The target is large ribosomal subunit protein bL9 from the Parcubacteria group, possibly a single domain of it.

Target sequence: MRVIFLKDVPQVAKKGEVKNVADGYGRNFLMARGLAKEATPGAVAELEAGEKQERVKLQLEKEKYRELEKKLSNLTLSFALKLGEGGETFGSVSAAKIIEALAARGIKIGKEHLLLTHSLKTLGVHDVEVRFPHQVTAMVKVEIEKAG

Starting minibinder: SEEEREVKIELLALILDAVQDIDKAKDSEEAREIAKKYVTRMYDLLEASGVDADREKSELRELLRILDNEKDAETAVSKVKKGLFDIADRLLQ

Backbone model:
Amino acid sequence: MRVIFLKDVPQVAKKGEVKNVADGYGRNFLMARGLAKEATPGAVAELEAGEKQERVKLQLEKEKYRELEKKLSNLTLSFALKLGEGGETFGSVSAAKIIEALAARGIKIGKEHLLLTHSLKTLGVHDVEVRFPHQVTAMVKVEIEKAG
Amino acid sequence: SEEEREVKIELLALILDAVQDIDKAKDSEEAREIAKKYVTRMYDLLEASGVDADREKSELRELLRILDNEKDAETAVSKVKKGLFDIADRLLQ
């Protein structure tokens, strides 16, 4: 019988392969354990459609991140920190503050996307890297000014 | 049905091609013309298919209206890309 493998079966087939197998092996082992299903023309068409949809979904996700990259690259976030007597800053600009500022501008990112190991404490312009899935990266400018 | 699924996948593929070709345009006015071409193809796909897609057809007409009426080409293209991504997100639910 012809079957579509739903999972890898070592030394037999990989997921998505269509093969002829012995009827007993196909029915009583592969299909009974959810490792394969019968390769009817309808089932094969459904498998191929699902694979195409998944490929297009992943590519569309990549394009959405590329649009976010363009928005971030044209953006400068501004923050203000107070200075102490020795010229040191009071407070800092954390990842959470950056994410909140982006959200206020309609740009939603997760903390896992923002490459900031330490809060920003110095005045001036900082380039902060944002890494998205699909090897899409952006640099957002964070400007820290003296309060008051 | 199988026909509805295949039309959905074809529409998703056209959306992807549109976004990619729009991004290859030399300027925003060329991007606008590319967007018009693709949105028209998407509408024609749905119309020719006979699949019940009145919501998607209505959305695509609105995108064509934006492309015709928005004076700033960059703004028109940005709005159309957002509309196309919104359609794709719903189709992928």
């Amino acid at each position: 019988m012809r079957v579509i493998f739903l999972k890898d079966v070592p030394q037999v087939a990989k997921k998505g392969e269509v093969k002829n197998v012995a009827d007993g092996y196909g029915r009583n082992f592969l299909m009974a354990r959810g490792l394969a299903k019968e390769a009817t023309p309808g089932a094969v068409a459904e498998l191929e459609a699902g694979e195409k949809q998944e490929r297009v979904k992943l590519q569309l996700e990549k394009e959405k991140y590329r649009e976010l990259e363009k928005k971030l690259s044209n953006l400068t976030l501004s923050f203000a920190l107070k200075l102490g007597e020795g010229g040191e800053t009071f407070g800092s600009v954390s990842a959470a503050k950056i994410i909140e500022a982006l959200a206020a501008r309609g740009i939603k990112i997760g903390k896992e996307h923002l490459l900031l190991t330490h809060s920003l404490k110095t005045l001036g312009v900082h380039d902060v890297e944002v890494r998205f899935p699909h090897q899409v990266t952006a640099m957002v400018k964070v400007e820290i000014e003296k309060a008051g | 049905s199988e026909e509805e699924r295949e039309v959905k996948i074809e529409l998703l593929a056209l959306i992807l091609d549109a976004v990619q070709d729009i991004d290859k345009a030399k300027d925003s006015e060329e991007a606008r013309e590319i967007a018009k071409k693709y949105v028209t193809r998407m509408y024609d796909l749905l119309e020719a298919s006979g699949v019940d897609a009145d919501r998607e057809k209505s959305e695509l007409r609105e995108l064509l209206r934006i492309l015709d009426n928005e004076k700033d080409a960059e703004t028109a293209v940005s709005k159309v890309k957002k509309g196309l991504f919104d359609i794709a997100d719903r189709l992928l639910q």

All structures and binding outcomes here are computed predictions, not measurements.

## Candidate 1: I15→F

Is the binder with I15→F predicted to hold onto the target as well as the starting design does?

Result: No, it is predicted to hold on less well. I15, in the binder's helix 1, only grazes the target's L60. Phenylalanine instead rests against the target's V56, with the binder in a different pose. The larger ring may be hard to accommodate in the original arrangement. The starting design remains the current lead.

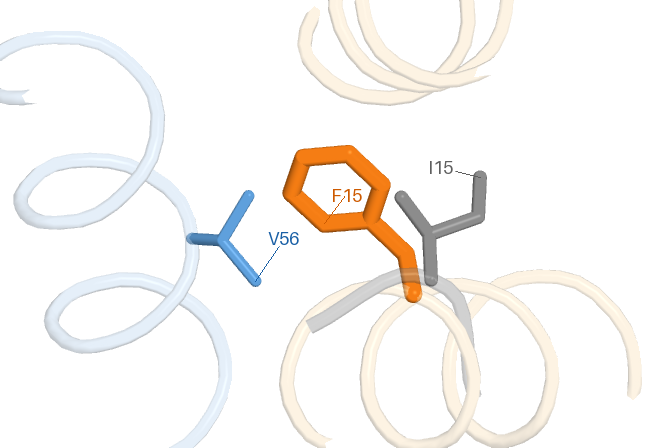
I15→F near the target's V56, with the old binder laid onto the new pose and the old side chain gray, the new one orange and target residues blue. Each close-up shows one of several predicted models, with close polar atoms joined by dashes; the text goes by what most predictions agree on, which may be fewer bonds.

## Candidate 2: I9→F

Statement: I9→F would impair predicted recognition of the target. True?

Result: True, and severely. I9 in helix 1 lies against the target's A49, K52 and Q53, where alanine's methyl group and the carbon stems of the polar residues offer a surface for a compact hydrophobe. With phenylalanine, no reliable pose emerges, suggesting that a rigid ring suits this patch poorly. The substitution is dropped.

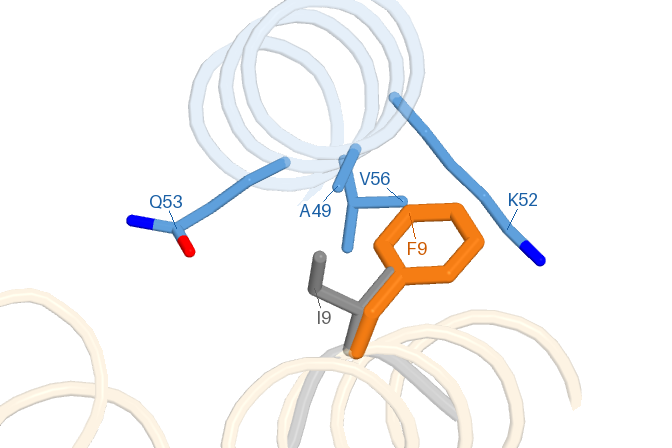
I9→F laid onto the earlier pose, beside the target's A49, K52, Q53 and V56.

## Candidate 3: I9→F, F85→L, D89→N

In predicted binding, is the variant with I9→F, F85→L and D89→N an improvement or a regression over the current lead?

Result: A large regression, with no dependable placement on the target. In the binder's helix 4, F85 normally covers the target's E63, K64 and E67, while D89 forms a salt bridge with K64. Leucine offers less surface and asparagine lacks the charge. However, I9→F is already disruptive alone, so their cost is unknown. None is kept.

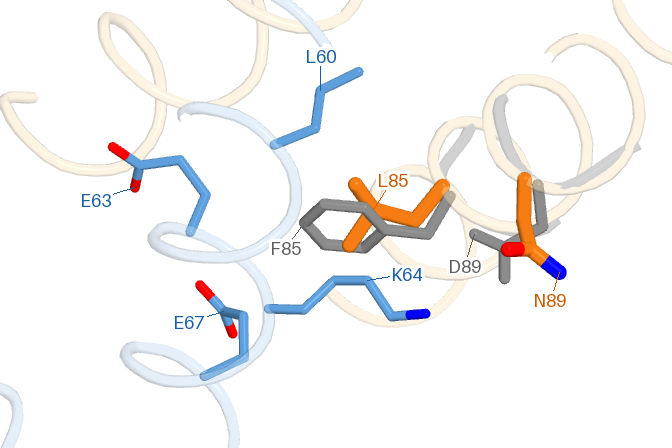
F85→L and D89→N laid onto the earlier pose, near the target's L60, E63, K64 and E67.

## Candidate 4: E2→L, V19→Y, L92→H

True or false: combining E2→L, V19→Y and L92→H strengthens predicted binding?

Result: False; predicted binding gets much weaker, and the pose is uncertain. The binder's E2 has no stable contact to lose, but V19 sits against the target's E63, and L92 against Q53 and K57. A bulky tyrosine or a more polar histidine could upset that packing, though the substitutions cannot be judged separately. The current lead stands.

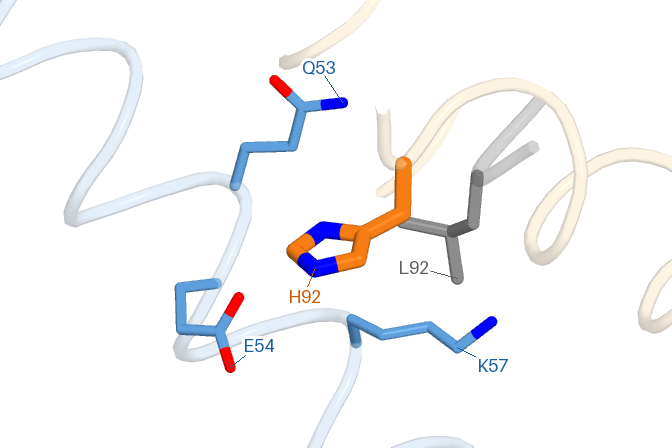
L92→H beside the target's Q53, E54 and K57.

## Candidate 5: I9→L

Does I9→L hurt or help the binder's predicted binding?

Result: It hurts. Leucine still reaches the target's A49 and Q53 but loses isoleucine's contact with K52. The two side chains have the same size and similar hydrophobicity, so the position of the branch probably matters here. I9 stays.

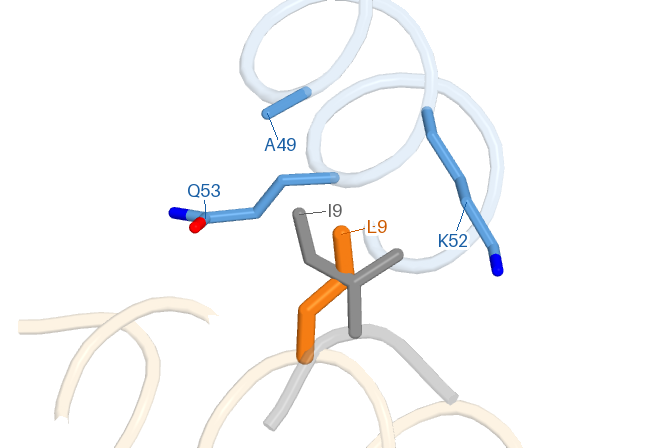
I9→L with the target's A49, K52 and Q53.

## Candidate 6: L12→H, L16→I, V19→L

What do L12→H, L16→I and V19→L together do to predicted affinity?

Result: They lower it sharply, leaving no trustworthy pose. These binder residues follow one face of helix 1: L12 skims the target's Q53, V56 and L60, L16 nestles against V56, Q59 and L60, and V19 meets E63. Adding polarity and reshaping two side chains along this partly hydrophobic stretch may spoil the fit, but no single cause is isolated. All three are discarded.

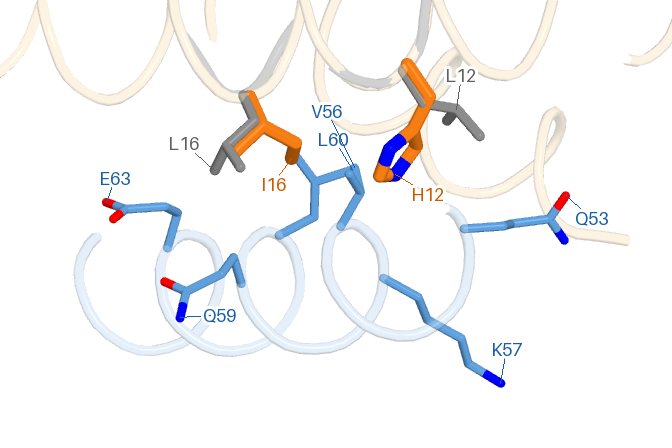
L16→I and L12→H laid onto the earlier pose, with the target's Q53, V56, K57, Q59, L60 and E63.

## Candidate 7: I9→K, K81→Y, L92→D

With I9→K, K81→Y and L92→D, is the binder expected to hold onto the target as well as before?

Result: No, its predicted hold is far poorer, and it finds no convincing pose. Charged residues replace the binder's hydrophobic I9 and L92, with the new lysine at a position that faces the target's K52. Tyrosine also cannot reproduce the salt bridge from the binder's K81 to the target's E67. Any of these could contribute, and none is retained.

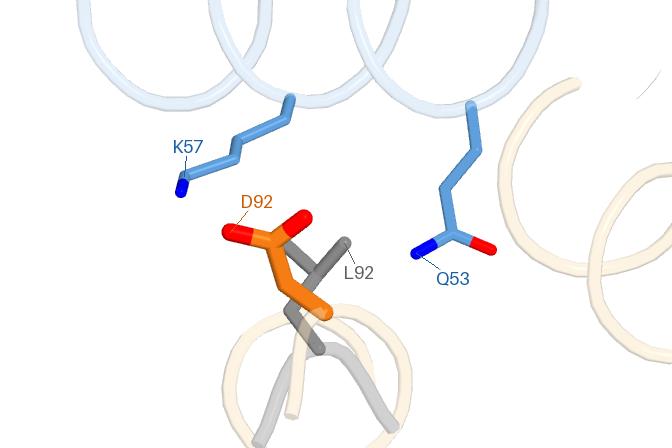
L92→D laid onto the earlier pose, next to the target's Q53 and K57.

## Candidate 8: E2→R

Statement: E2→R would impair predicted recognition of the target. True?

Result: Not true; recognition is predicted to improve. Glutamate at the start of helix 1 makes no lasting contact, whereas arginine just reaches the target's A45. Farther along, the binder's Q20 gains a hydrogen bond to the target's E63. A positive charge may suit the neighborhood of the target's E46, although no salt bridge appears in this candidate. It becomes the current lead, and R2 is carried forward.

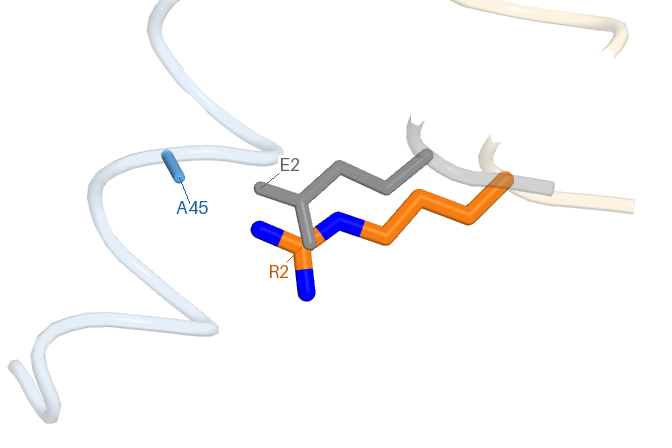
E2→R near the target's A45.

## Candidate 9: A13→Q

Is A13→Q a predicted improvement or a regression in binding over the current lead?

Result: A regression. A13 in helix 1 lightly touches the target's V56. Glutamine lies against the target's L60 and hydrogen-bonds to K64, but does so in a different pose. The new contacts apparently fail to make up for leaving the earlier arrangement, and A13 stays.

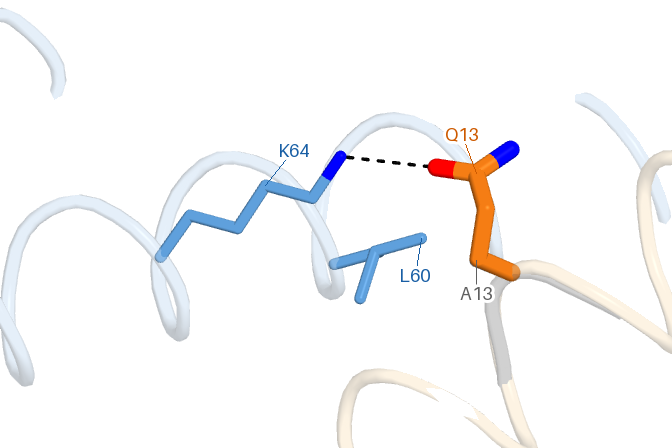
A13→Q with the target's L60 and K64, the old binder laid onto the new pose.

## Candidate 10: R5→Y

True or false: R5→Y strengthens predicted binding to the target?

Result: False; predicted binding gets much weaker. R5 in helix 1 brushes the target's E46, A49, G50 and Q53. Tyrosine both packs against Q53 and hydrogen-bonds to it, which looks favorable, so the contacts do not explain the drop. The current lead is unchanged.

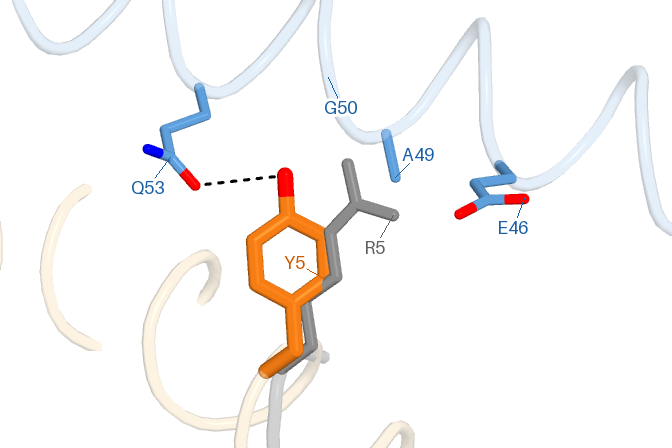
R5→Y beside the target's E46, A49, G50 and Q53.

## Candidate 11: I9→F

Now that the binder carries R2, does I9→F hurt or help predicted binding?

Result: It hurts. The pose shifts, and binder position 9 leaves the target's A49, K52 and Q53 for E67, several helical turns away. The binder's L12 also settles against the target's L60. As in candidate 2, the ring appears poorly matched to the patch that isoleucine occupies, and it is not kept.

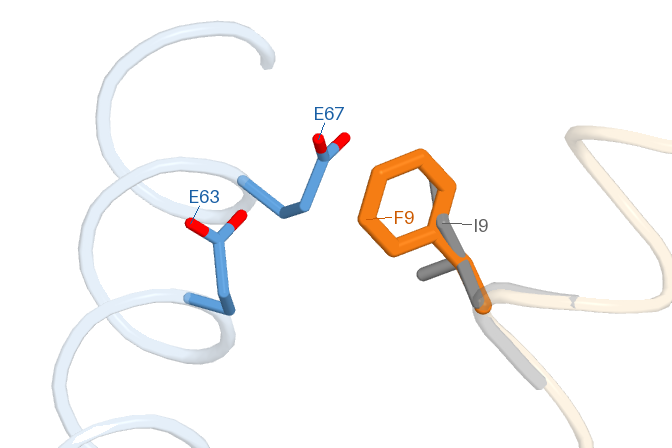
I9→F near the target's E63 and E67, with the old binder laid onto the new pose.

## Candidate 12: R5→M

What does R5→M do to predicted affinity for the target?

Result: It leaves it about the same. Methionine keeps faint contact with the target's A49 and Q53 while losing arginine's slight touch on E46 and G50. The positive charge at binder position 5 thus seems dispensable. With no clear gain, the current lead keeps R5.

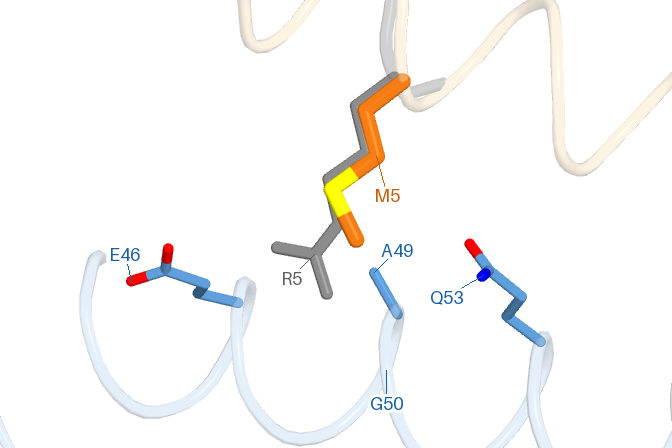
R5→M with the target's E46, A49, G50 and Q53.

## Candidate 13: I9→T, A13→I, K81→M

Is the variant with I9→T, A13→I and K81→M predicted to hold onto the target as well as the current lead?

Result: Yes, about as well, though in a different pose. The binder's T9 now meets the target's E67, and I13 lies against K64 and E67. M81 loses lysine's salt bridge to E67 and has no stable contact. New packing may offset the losses, but this does not show that threonine can fill isoleucine's original site. The current lead stands.

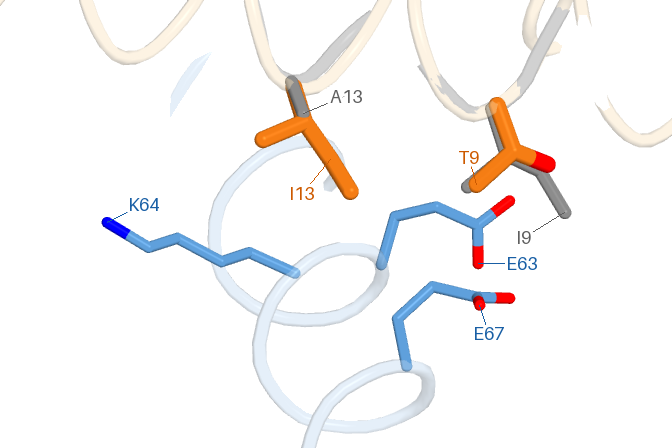
I9→T and A13→I near the target's E63, K64 and E67, with the old binder laid onto the new pose.

## Candidate 14: R5→K

Statement: R5→K would impair predicted recognition of the target. True?

Result: Not true; predicted recognition stays roughly steady. Lysine keeps the charge but gives up arginine's glancing contacts with the target's E46, A49, G50 and Q53. Together with the methionine result, this suggests that those contacts contribute little. The substitution is not adopted.

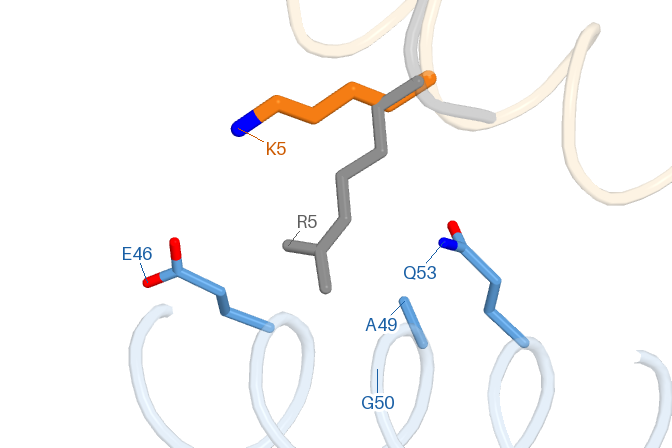
R5→K beside the target's E46, A49, G50 and Q53.

## Candidate 15: L12→Y, V19→I, D89→E

In predicted binding, is the variant with L12→Y, V19→I and D89→E an improvement or a regression?

Result: A large regression, in a different pose. The binder's Y12 lies against the target's L60 and E63, while I19 loses valine's contact with E63. E89 trades aspartate's salt bridge to the target's K64 for one to K52, and also touches V56. Each side chain grows, which may dislodge the binder, but the blame cannot be divided. None is carried forward.

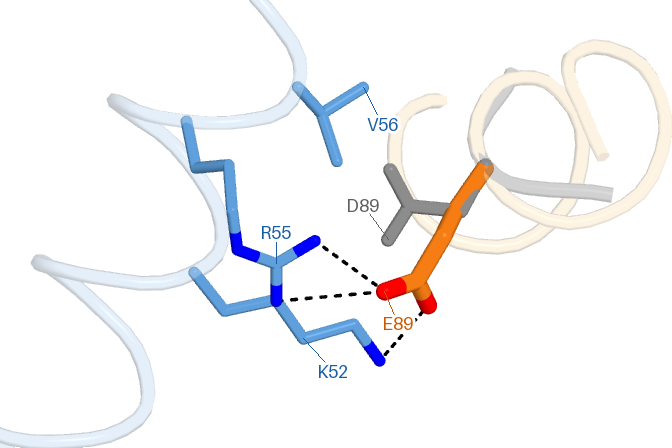
D89→E with the target's K52, R55 and V56, the old binder laid onto the new pose.

## Candidate 16: L16→R, K81→S, A88→G

True or false: L16→R, K81→S and A88→G together strengthen predicted binding?

Result: False; predicted binding gets weaker. The binder's R16 keeps leucine's packing against the target's Q59 and L60, reaches V56 and hydrogen-bonds to Q59. In helix 4, however, S81 loses the salt bridge to the target's E67, and G88 loses a light touch on L60. These losses, or glycine's tendency to loosen helices, may outweigh the new contacts. Arginine's own effect is unresolved, and the set is dropped.

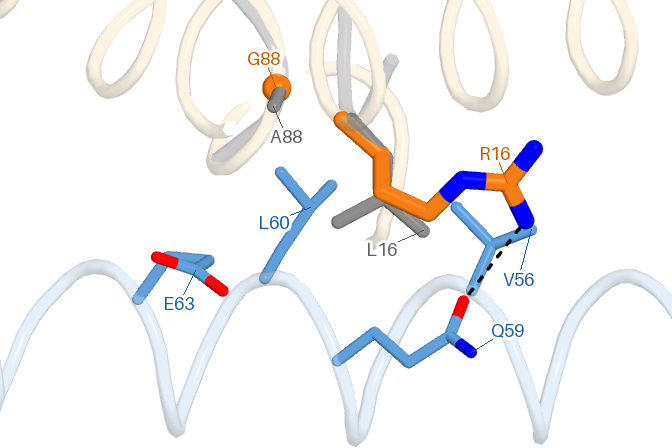
L16→R and A88→G near the target's V56, Q59, L60 and E63.

## Candidate 17: Q20→S

Does Q20→S hurt or help predicted binding?

Result: It hurts badly. In the current lead, Q20 in helix 1 both rests against the target's E63 and hydrogen-bonds to it. Serine makes no lasting contact. Its hydroxyl can donate a hydrogen bond, but probably cannot span the distance that glutamine's amide does. Q20 stays.

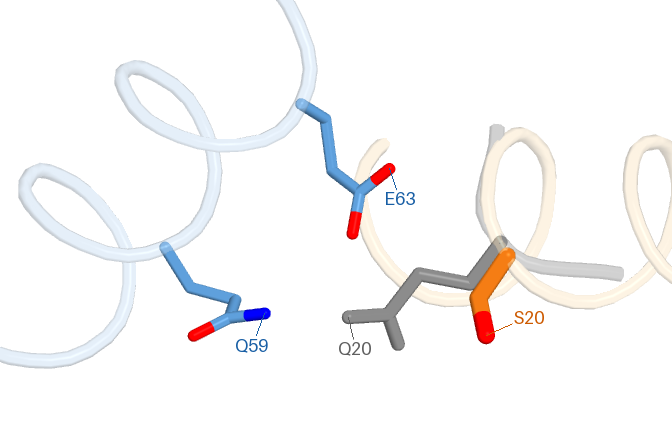
Q20→S beside the target's Q59 and E63.

## Candidate 18: R5→Y, E6→F, K82→D

What do R5→Y, E6→F and K82→D together do to predicted affinity?

Result: They raise it. Neither E6 nor K82 of the binder has a stable target contact beforehand. F6 now lies across the target's A45, E46 and A49, where small alanines plausibly leave room for a ring, and D82 in helix 4 forms a salt bridge with the target's K71. Salt bridges also appear from the binder's R2 to E46 and from its E10 to K52.

Y5 only brushes the same target residues as arginine does. Since R5→Y alone is strongly unfavorable in the predictions, the gain probably depends on F6, D82 or the combination. All three substitutions enter the current lead.

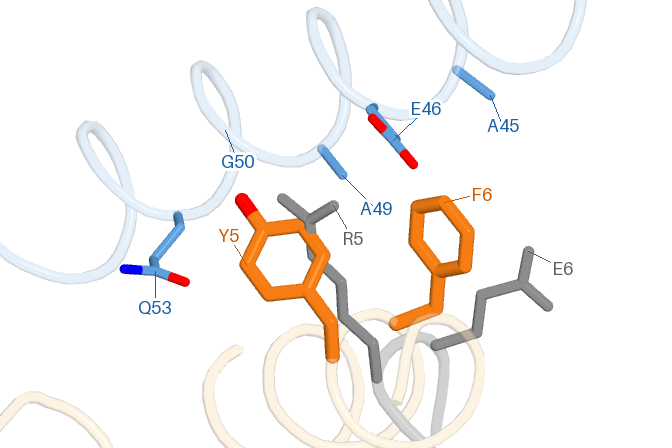
R5→Y and E6→F with the target's A45, E46, A49, G50 and Q53.

## The resulting design

Candidate 18 is the best overall, carrying E2→R, R5→Y, E6→F and K82→D. Its interface is modelled with confidence, and its predicted binding is far better than the starting design's.

Final sequence: SREEYFVKIELLALILDAVQDIDKAKDSEEAREIAKKYVTRMYDLLEASGVDADREKSELRELLRILDNEKDAETAVSKVKDGLFDIADRLLQ

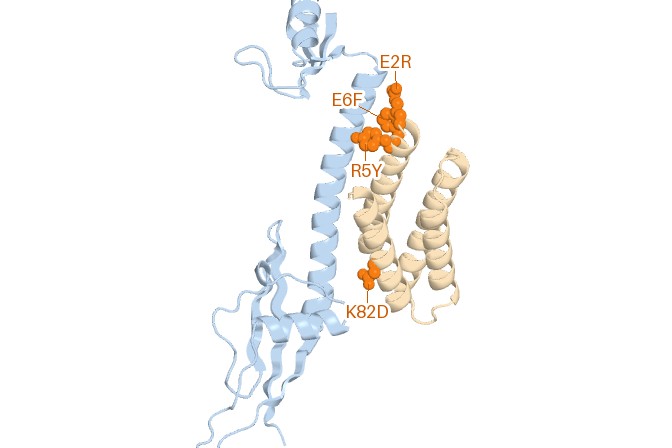
The whole final complex, with the target pale blue, the binder pale orange and the side chains that differ from the start as orange spheres.

## What this target wants

The predictions favor binder helices 1 and 4 lying along the target's helical surface from G42 to K71, with fitted hydrophobic side chains supported by complementary charges.

In helix 1, they favor isoleucine at position 9, against the target's A49, K52 and Q53, and a long hydrogen-bond donor, glutamine, at position 20 for E63. Arginine at position 2 also helps, and in the final model it pairs with the target's E46 and hydrogen-bonds to the backbone of G42. These preferences rest on single substitutions.

Other roles are inferred from the modelled contacts. The binder's F6 covers the target's A45 and A49, L16 meets V56, Q59 and L60, and V19 meets E63, while F85 and L92 supply the packing from helix 4. Acidic binder residues E10, D23, D82 and D89 pair with the target's K52, K70, K71 and K64, respectively, and the binder's K81 pairs with E67.

The predictions argue against phenylalanine or leucine at binder position 9, phenylalanine at 15, glutamine at 13, serine at 20, and tyrosine at 5 on its own. They also give little reason to chase a new contact at the expense of the established pose, since no candidate that moves the binder is predicted to bind better.